Designing a nanobody against a transmembrane protein

Target, a transmembrane protein or possibly one domain of it: MPASASDVLDFWFAEAHAAHWFAASADFDGQIRAQFGGAVEDAANGRLDGWTATPSGWLALLILLDQFPRNLYRHDPRAWATDPAAQRVALSGLSRGDDRQLPAIRRVFAYLPLEHAENPALQRRSVELFEALRVEAPPGEVARFDNFLDYARGHRDVIERFGRFPHRNAVLGRASTADEMDYLARPGAGF

Starting nanobody: QVQLQESGGGLVQAGGSLRLSCAASGIIDNILAMAWYRQTPGKQRERIAIIVGDGKTSYVDSVKGRFTISRDDAKNTMYLQMNSLIPEDTAVYYCNLNTGEGYFGSSFWGRGTQVTVSS

Predicted starting complex, target first:
């Protein structure tokens, strides 16, 4: 049975799965591959554009384009291959205000495609969106949304400095510059 | 869990050579950079050589042309070939590995190996 947009969202936002959003887990990756590998392929080939008809479908498509490839293709250029599509889909839905129809925690994943862009203008837009989201953070979650904003600013700073993410160079076959080598030698490079 | 262990240090006469090894145990994913540092008594630890994931290398001026960093991915081992050693190279040498994992990177250090260059 083909996965639906609600299947993607129910899986990603299950309470038990939040611990895995930003940490590697082979078991979690295996679940994504088993349940959504076909959907990731469909999204990559443009077959799920109809999902953008609703804000929830739009977000589900973004997760298939931006998040799941990072789980499925670790240390592989395919982790980032659909990032340009994720960026275009994100910008289109943002122009419609689709993010404003989502709970705050879900908006994080609508904005991450911009944070992942090797593009200074998109990075500035990302920081602006996370700043606004931080203002709207639920009571008791302020520290969590501060952390999201810190990462957005960190990504913006890297792109302002280098024009790209040096931590992707080896996987993408890009030769590092001397300044990028100094950056890569520091703890915390690669976020 | 990644662990690093240096070997190959010791006493050598000026003009001599040593090859340091840094063996990594455990699963190492997404290597961003590997580096050699050294520390002399009373001074801060200095990065002297680096090799990044794409294989490119860089050296500080004091060792350039004399030291060569390399790695053997099949053995999970990094090397520092040190030639034309001088007494000023006397130090504890440390290996360092930086990785990228999701939103968090990790930095691992060896315990260090003593190199003493006699005149």
């Amino acid at each position: 049975m083909p996965a639906s947009a609600s299947d993607v969202l129910d899986f990603w936002f299950a309470e038990a799965h939040a611990a895995h959003w930003f940490a590697a887990s082979a078991d979690f990756d295996g679940q994504i591959r088993a349940q959504f590998g076909g959907a990731v392929e469909d999204a990559a080939n443009g077959r799920l554009d109809g999902w953008t008809a609703t804000p929830s479908g739009w977000l589900a498509l973004l997760i298939l384009l931006d998040q799941f490839p990072r789980n499925l293709y670790r240390h592989d250029p395919r982790a980032w291959a659909t990032d340009p599509a994720a960026q275009r889909v994100a910008l289109s839905g943002l122009s419609r205000g689709d993010d404003r129809q989502l709970p705050a925690i879900r908006r994080v994943f609508a904005y991450l495609p911009l944070e992942h862009a090797e593009n200074p203008a998109l990075q500035r837009r990302s920081v602006e969106l996370f700043e606004a989201l931080r203002v709207e953070a639920p009571p008791g979650e302020v520290a969590r949304f501060d952390n999201f904003l810190d990462y957005a600013r960190g990504h913006r700073d890297v792109i302002e400095r280098f024009g790209r993410f040096p931590h992707r160079n080896a996987v993408l076959g890009r030769a590092s510059t001397a300044d990028e080598m100094d950056y890569l030698a520091r703890p915390g490079a690669g976020f | 869990q990644v662990q690093l262990q240096e070997s190959g240090g010791g006493l050598v006469q000026a003009g001599g050579s040593l090859r340091l090894s840094c063996a990594a145990s455990g699963i190492i994913d997404n290597i961003l950079a590997m580096a050699w540092y050294r520390q002399t008594p009373g001074k801060q630890r200095e990065r002297i050589a680096i090799i990044v994931g794409d294989g490119k290398t860089s050296y500080v001026d004091s060792v350039k042309g004399r030291f060569t960093i390399s790695r053997d991915d099949a053995k999970n081992t990094m090397y520092l070939q040190m030639n034309s050693l001088i007494p000023e190279d006397t130090a504890v040498y440390y290996c360092n590995l930086n990785t990228g994992e999701g939103y968090f990177g990790s930095s691992f250090w060896g315990r260090g190996t003593q190199v003493t260059v006699s005149s």

The site spans target helix residues Met181, Asp182, Leu184 and Ala185, the loops flanking them, and nearby Phe22, His75 and Tyr151. Every structure and binding outcome here is computed; none is measured. Numbering runs sequentially along each chain, without an antibody scheme. Each mutant is made from and compared with the template, the best nanobody so far.

1. Problem: Binder Gly102, in CDR3, grazes target Gly190 and Phe191. Is p.Gly102Ser predicted to help binding, hinder it, or neither? Solution: Neither, really, so the template stays. The serine only brushes target Phe22, Ala23 and Arg74, apparently too lightly to matter.

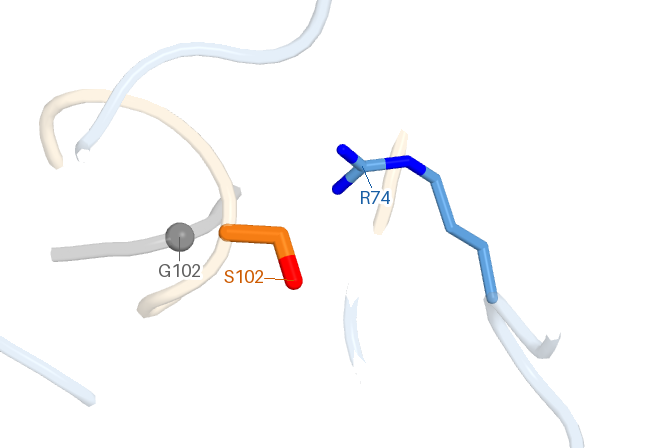
p.Gly102Ser, with the old residue gray, the new one orange and target Arg74 blue. The close-ups each come from a single predicted structure, whose polar contacts are dashed; the text counts only contacts that most of the models share.

2. Problem: Binder Asp54, in CDR2, hydrogen-bonds to the side chain and backbone of target Ser176. In CDR3, Tyr103 rests against target Phe22, Tyr151, His155 and Phe191. What is p.Asp54Thr/p.Tyr103Phe expected to do to binding? Solution: Diminish it greatly. No reliable complex emerges. Disrupting the Ser176 bonds is a plausible cause, but the two mutations cannot be separated.

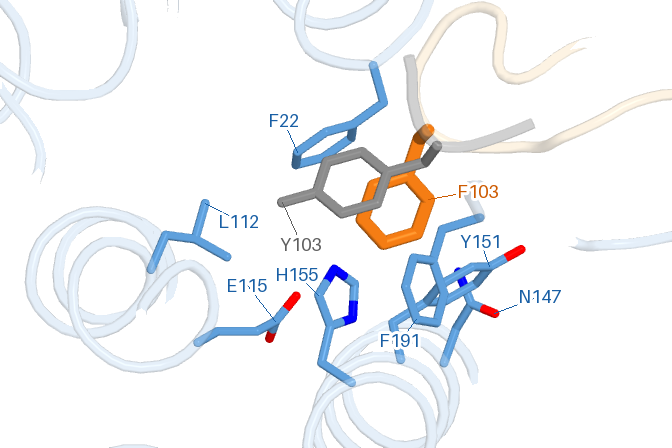
p.Tyr103Phe among target Phe22, Tyr151, His155 and Phe191.

3. Problem: Binder Asn96, at the start of CDR3, scarcely reaches target Ala185. Does p.Asn96Tyr lose predicted affinity? Solution: No, it gains, and becomes the template. Tyr96 lies against Ala185 and hydrogen-bonds to its backbone, suggesting that the longer side chain spans a gap. The gain comes although binder Asn98 loses its bond to Ala185, and binder Tyr103 its backbone bonds to target Tyr151 and Phe191.

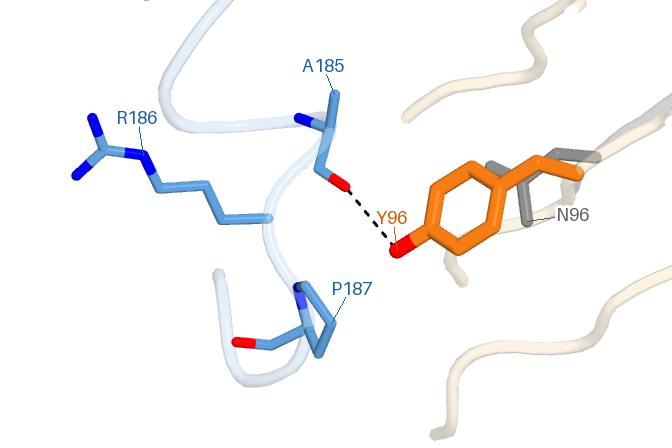
p.Asn96Tyr beside target Ala185, Arg186 and Pro187.

4. Problem: Binder Gly53, in CDR2, skims target Ala170, while Asn98, in CDR3, hydrogen-bonds to the backbone of target Leu184 and Arg186. Would p.Gly53Val/p.Asn98Trp strengthen the modelled grip? Solution: No, it weakens it severely, leaving no trustworthy placement. Tryptophan may be too bulky for a spot where a small amide meets the target backbone, though the valine could also be responsible.

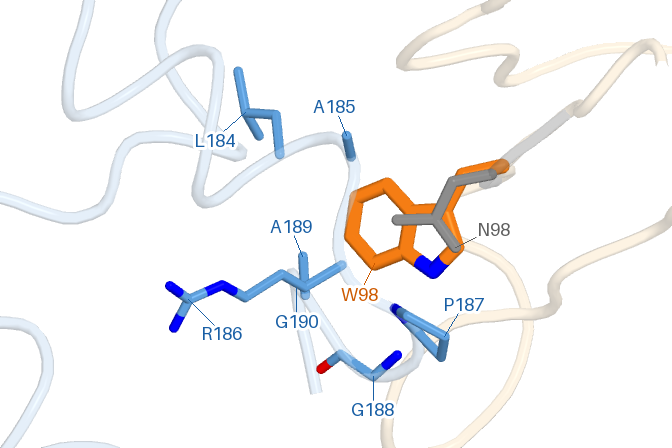
p.Asn98Trp, laid onto the template's pose, with target Leu184 through Gly190.

5. Problem: Binder Asp54 bonds to target Ser176, while Glu101, in CDR3, has no lasting partner. How should p.Asp54Tyr/p.Glu101Met rank against the template in predicted binding? Solution: Far below it. The complex is too uncertain to read contacts from. A second large loss involving Asp54 casts suspicion on replacing it, although neither mutant isolates that change.

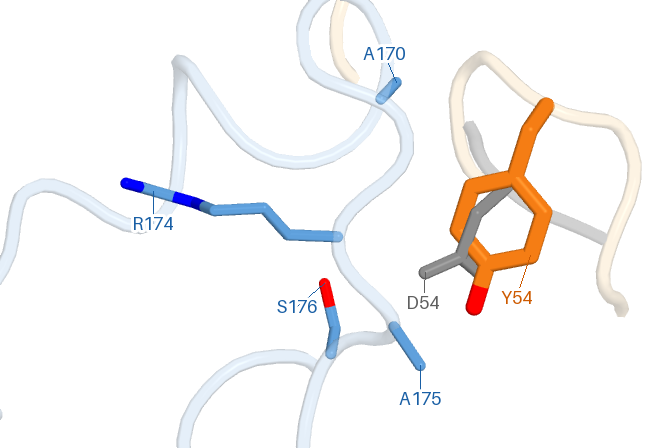
p.Asp54Tyr near target Ala170, Arg174, Ala175 and Ser176.

6. Problem: Binder Val52, in CDR2, sits against target Met181 and Leu184. Is the nanobody predicted to bind worse after p.Val52Ile? Solution: Yes, worse. Isoleucine keeps Met181 but loses Leu184, and binder Asp54 loses its bonds to target Ser176. The extra methyl group probably overfills a snug space and displaces CDR2. New bonds from binder Tyr37 and Tyr96 to the target backbone do not compensate.

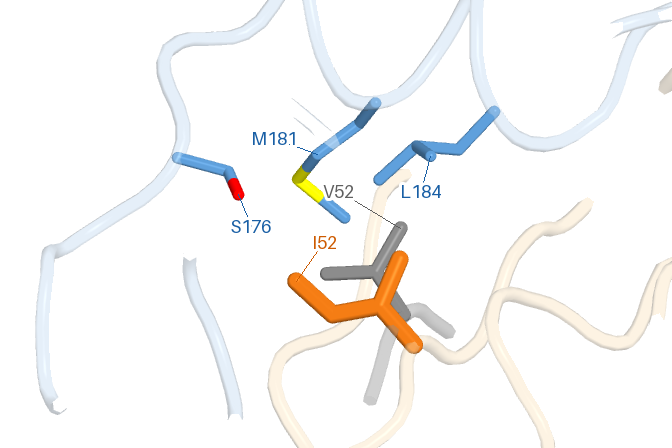
p.Val52Ile with target Ser176, Met181 and Leu184.

7. Problem: Binder Asp54 holds target Ser176 through hydrogen bonds. Is p.Asp54Asn a help, a hindrance, or neither for computed binding? Solution: A major hindrance. Asparagine loses those bonds and merely grazes target Ala170 and Arg174, while binder Val52 leaves target Leu184. Size hardly changes, so the carboxylate seems essential: both its oxygens accept hydrogen bonds, whereas the amide swaps one for a donor and drops the charge.

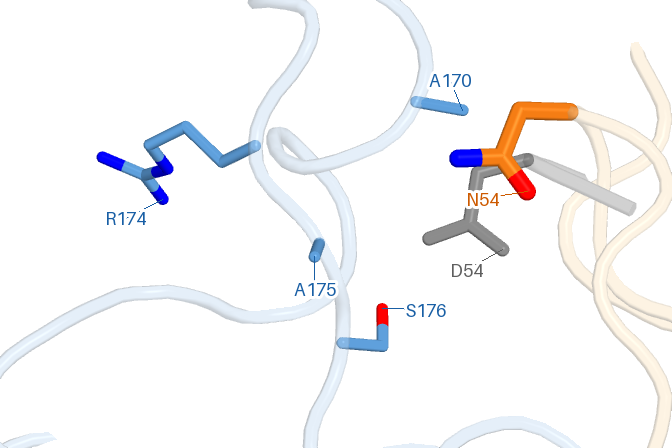
p.Asp54Asn beside target Ala170, Arg174, Ala175 and Ser176.

8. Problem: Binder Asp29, in CDR1, leans on target His75. What is p.Asp29Gly likely to do to predicted binding? Solution: Diminish it. Glycine hardly reaches His75, although binder Asn30 gains a hydrogen bond to that histidine. Lost side-chain contact and a more flexible loop could both contribute.

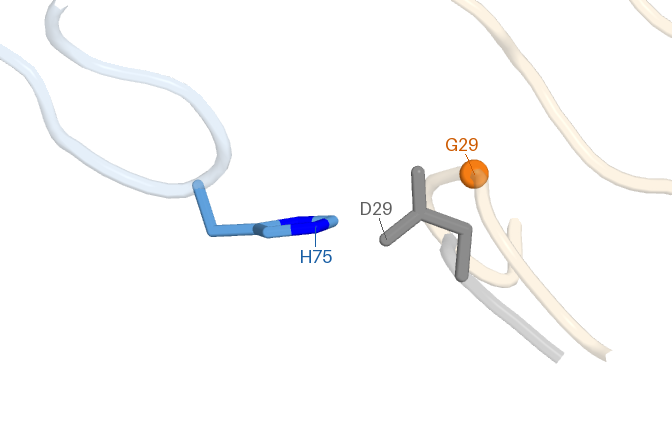
p.Asp29Gly next to target His75.

9. Problem: Binder Asn98 bonds to the backbone of target Leu184 and Arg186. Does p.Asn98Arg lose modelled affinity? Solution: Yes, a great deal. The nanobody shifts, and the arginine bonds to the backbone of target Tyr183 and Arg186, bringing its positive charge near that of Arg186. Repulsion and added bulk probably outweigh the new bonds.

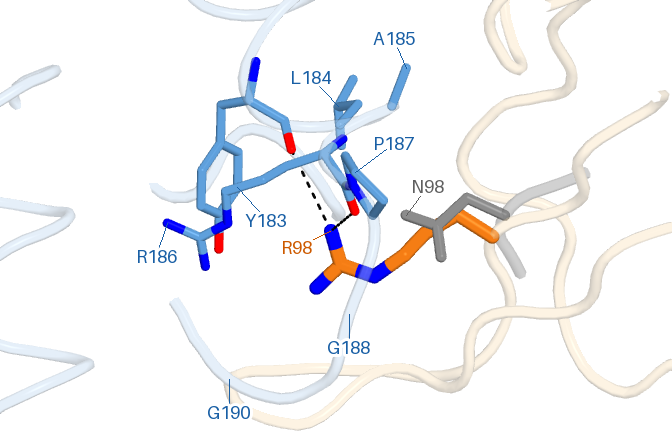
p.Asn98Arg with target Tyr183, Leu184, Arg186 and their neighbours.

10. Problem: Binder Asn30, in CDR1, contacts target His75, and binder Tyr103 now has no steady partner. Would p.Asn30Asp/p.Tyr103Phe strengthen the predicted grip? Solution: No, it stays roughly where it was, and the template is unchanged. Asp30 still meets His75, and Phe103 remains unengaged. The amide and the tyrosine hydroxyl both appear dispensable in this setting.

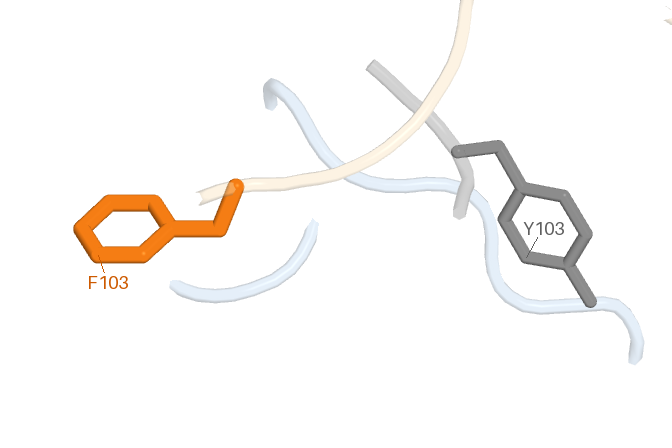
p.Tyr103Phe, with the template laid onto the mutant's pose and no target residue near enough to draw.

11. Problem: Binder Gly102 now lightly touches target Phe22 and Ala24. Where should p.Gly102Arg rank in computed binding? Solution: Above the template, which it replaces. Arginine lies against target Tyr151 and Phe191 and hydrogen-bonds to the backbone of Phe191. Its length and flat, charged tip probably suit an aromatic patch that serine did not engage. Some packing on target His75 and Ala185 is lost.

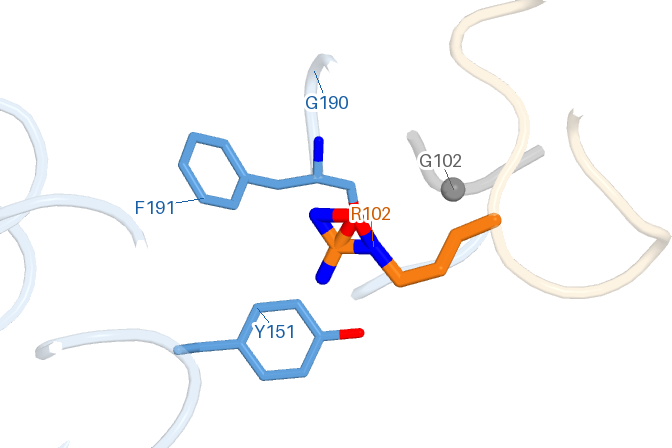
p.Gly102Arg with target Tyr151, Gly190 and Phe191, the earlier template laid onto the mutant's pose.

12. Problem: Binder Ala33, in CDR1, nestles against target Leu184 and Ala185. Is p.Ala33Phe expected to make a worse binder? Solution: Yes, far worse. The nanobody docks differently, with Phe33 against target Ala53 and Arg96, outside the original site. The ring presumably cannot fit where a methyl group met the helix.

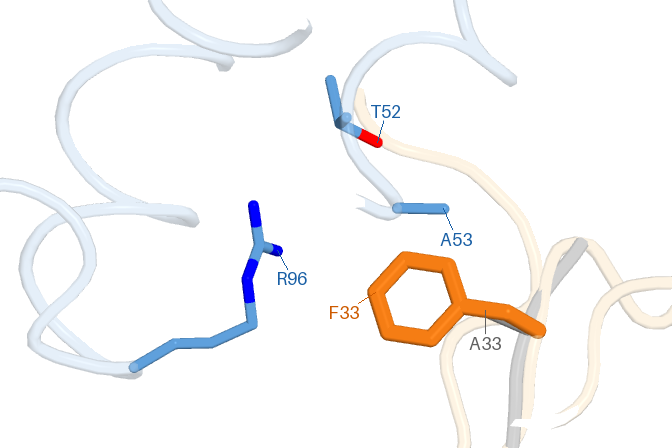
p.Ala33Phe with target Thr52, Ala53 and Arg96, the template laid onto the mutant's pose.

13. Problem: Binder Ala33 touches target Leu184 and Ala185, and binder Val52 touches target Met181 and Leu184. What is the predicted verdict on p.Ala33Val/p.Val52Ala: help, hindrance, or neither? Solution: A large hindrance. Val33 keeps both partners, but Ala52 reaches only Met181. In CDR2, Lys56 loses its bond to target Ser176 and Ser58 leaves Met181. Enlarging one residue apparently does not offset shrinking the other, though either could dominate the loss.

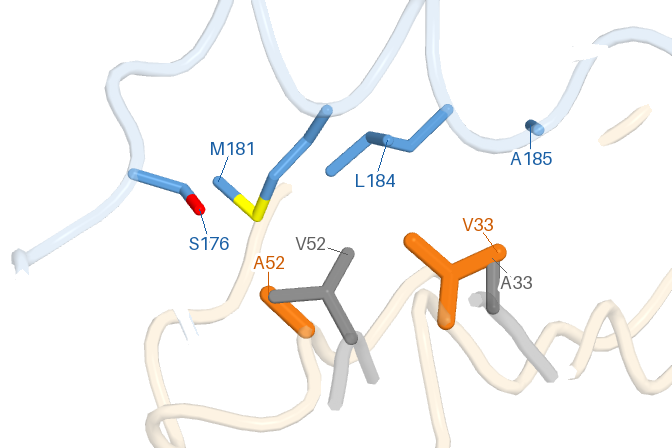
p.Ala33Val/p.Val52Ala with target Ser176, Met181, Leu184 and Ala185.

14. Problem: In CDR3, Tyr103 now rests on target Phe22 and Ala23, and Ser107 on target Pro187. What is p.Tyr103Asn/p.Ser107Pro expected to do to binding? Solution: Enhance it, and both mutations enter the template. Asn103 only skims the tyrosine's partners, Pro107 retains Pro187, and binder Phe104 gains target Ala24. Binder Lys56 loses its bond to target Ser176, and binder Arg102 its packing on target Phe191. These contacts do not clearly explain the gain. Proline may stiffen the loop, but neither mutation can be credited alone.

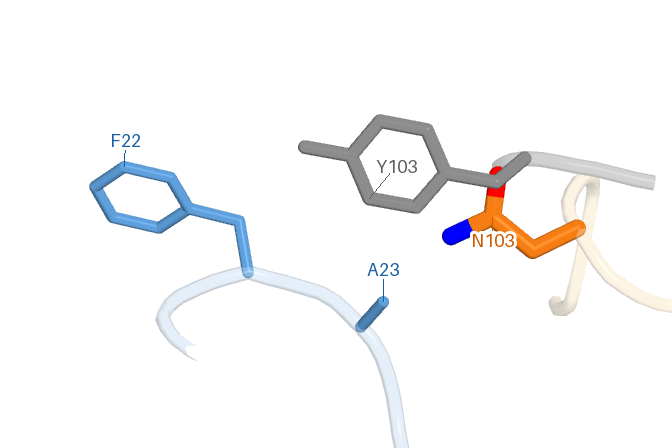
p.Tyr103Asn beside target Phe22 and Ala23.

15. Problem: Binder Ile50, in CDR2, covers target Met181 and Ala185, while binder Glu101 just reaches target His75. Does p.Ile50Tyr/p.Glu101Gly lose predicted affinity? Solution: Yes, it does. Tyr50 keeps both partners and adds a hydrogen bond to target Asp182, while Gly101 brushes target Ala189 through Phe191. However, binder Ala33 and Ser58 lose packing on target Leu184 and Met181 respectively, and binder Arg102 loses a bond to target Tyr151. The ring may crowd its neighbours, or glycine may loosen CDR3.

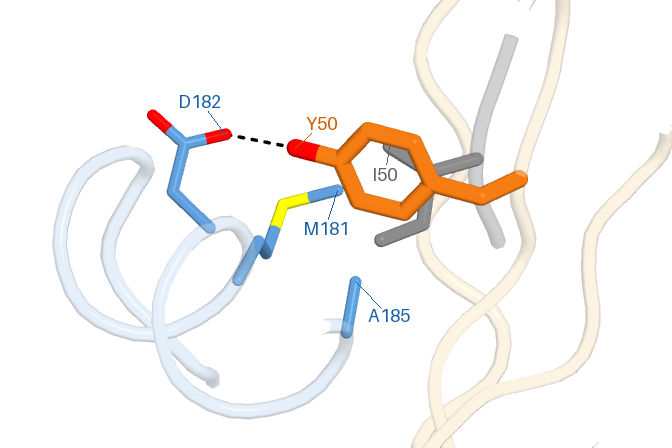
p.Ile50Tyr with target Met181, Asp182 and Ala185.

The best design, predicted to bind far better than the start, carries p.Asn96Tyr/p.Gly102Arg/p.Tyr103Asn/p.Ser107Pro: QVQLQESGGGLVQAGGSLRLSCAASGIIDNILAMAWYRQTPGKQRERIAIIVGDGKTSYVDSVKGRFTISRDDAKNTMYLQMNSLIPEDTAVYYCYLNTGERNFGSPFWGRGTQVTVSS

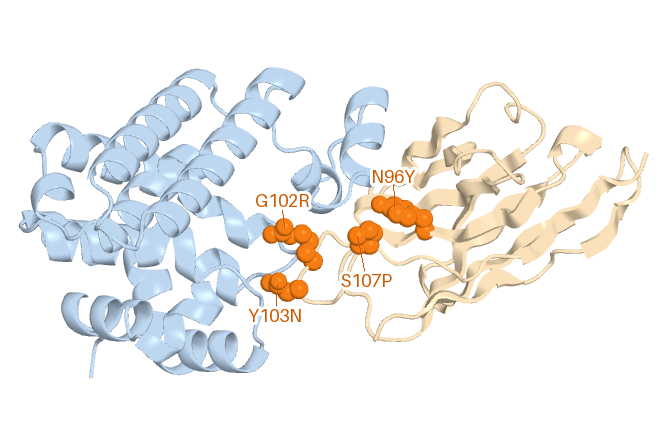
The final complex, with the target pale blue, the binder pale orange and the mutated side chains as orange spheres.

The predictions favor a close, nonpolar fit over target Met181, Leu184 and Ala185, supplied by binder Leu32, Ala33, Ile50 and Val52. Around that core, they favor a carboxylate at binder position 54 for target Ser176, a small amide at 98 for the target backbone, and a side chain at 29 to meet target His75. Framework Arg47 forms a salt bridge with target Asp182, although no mutant tests its value.

The modelled gains come from CDR3: tyrosine at 96 reaching target Ala185, arginine at 102 reaching target Tyr151, and Asn103 with Pro107 as a pair. The predictions argue against bulk at binder position 33, resizing Val52, replacing Asp54 even with asparagine, glycine at 29, and a long, positive side chain at 98 beside target Arg186.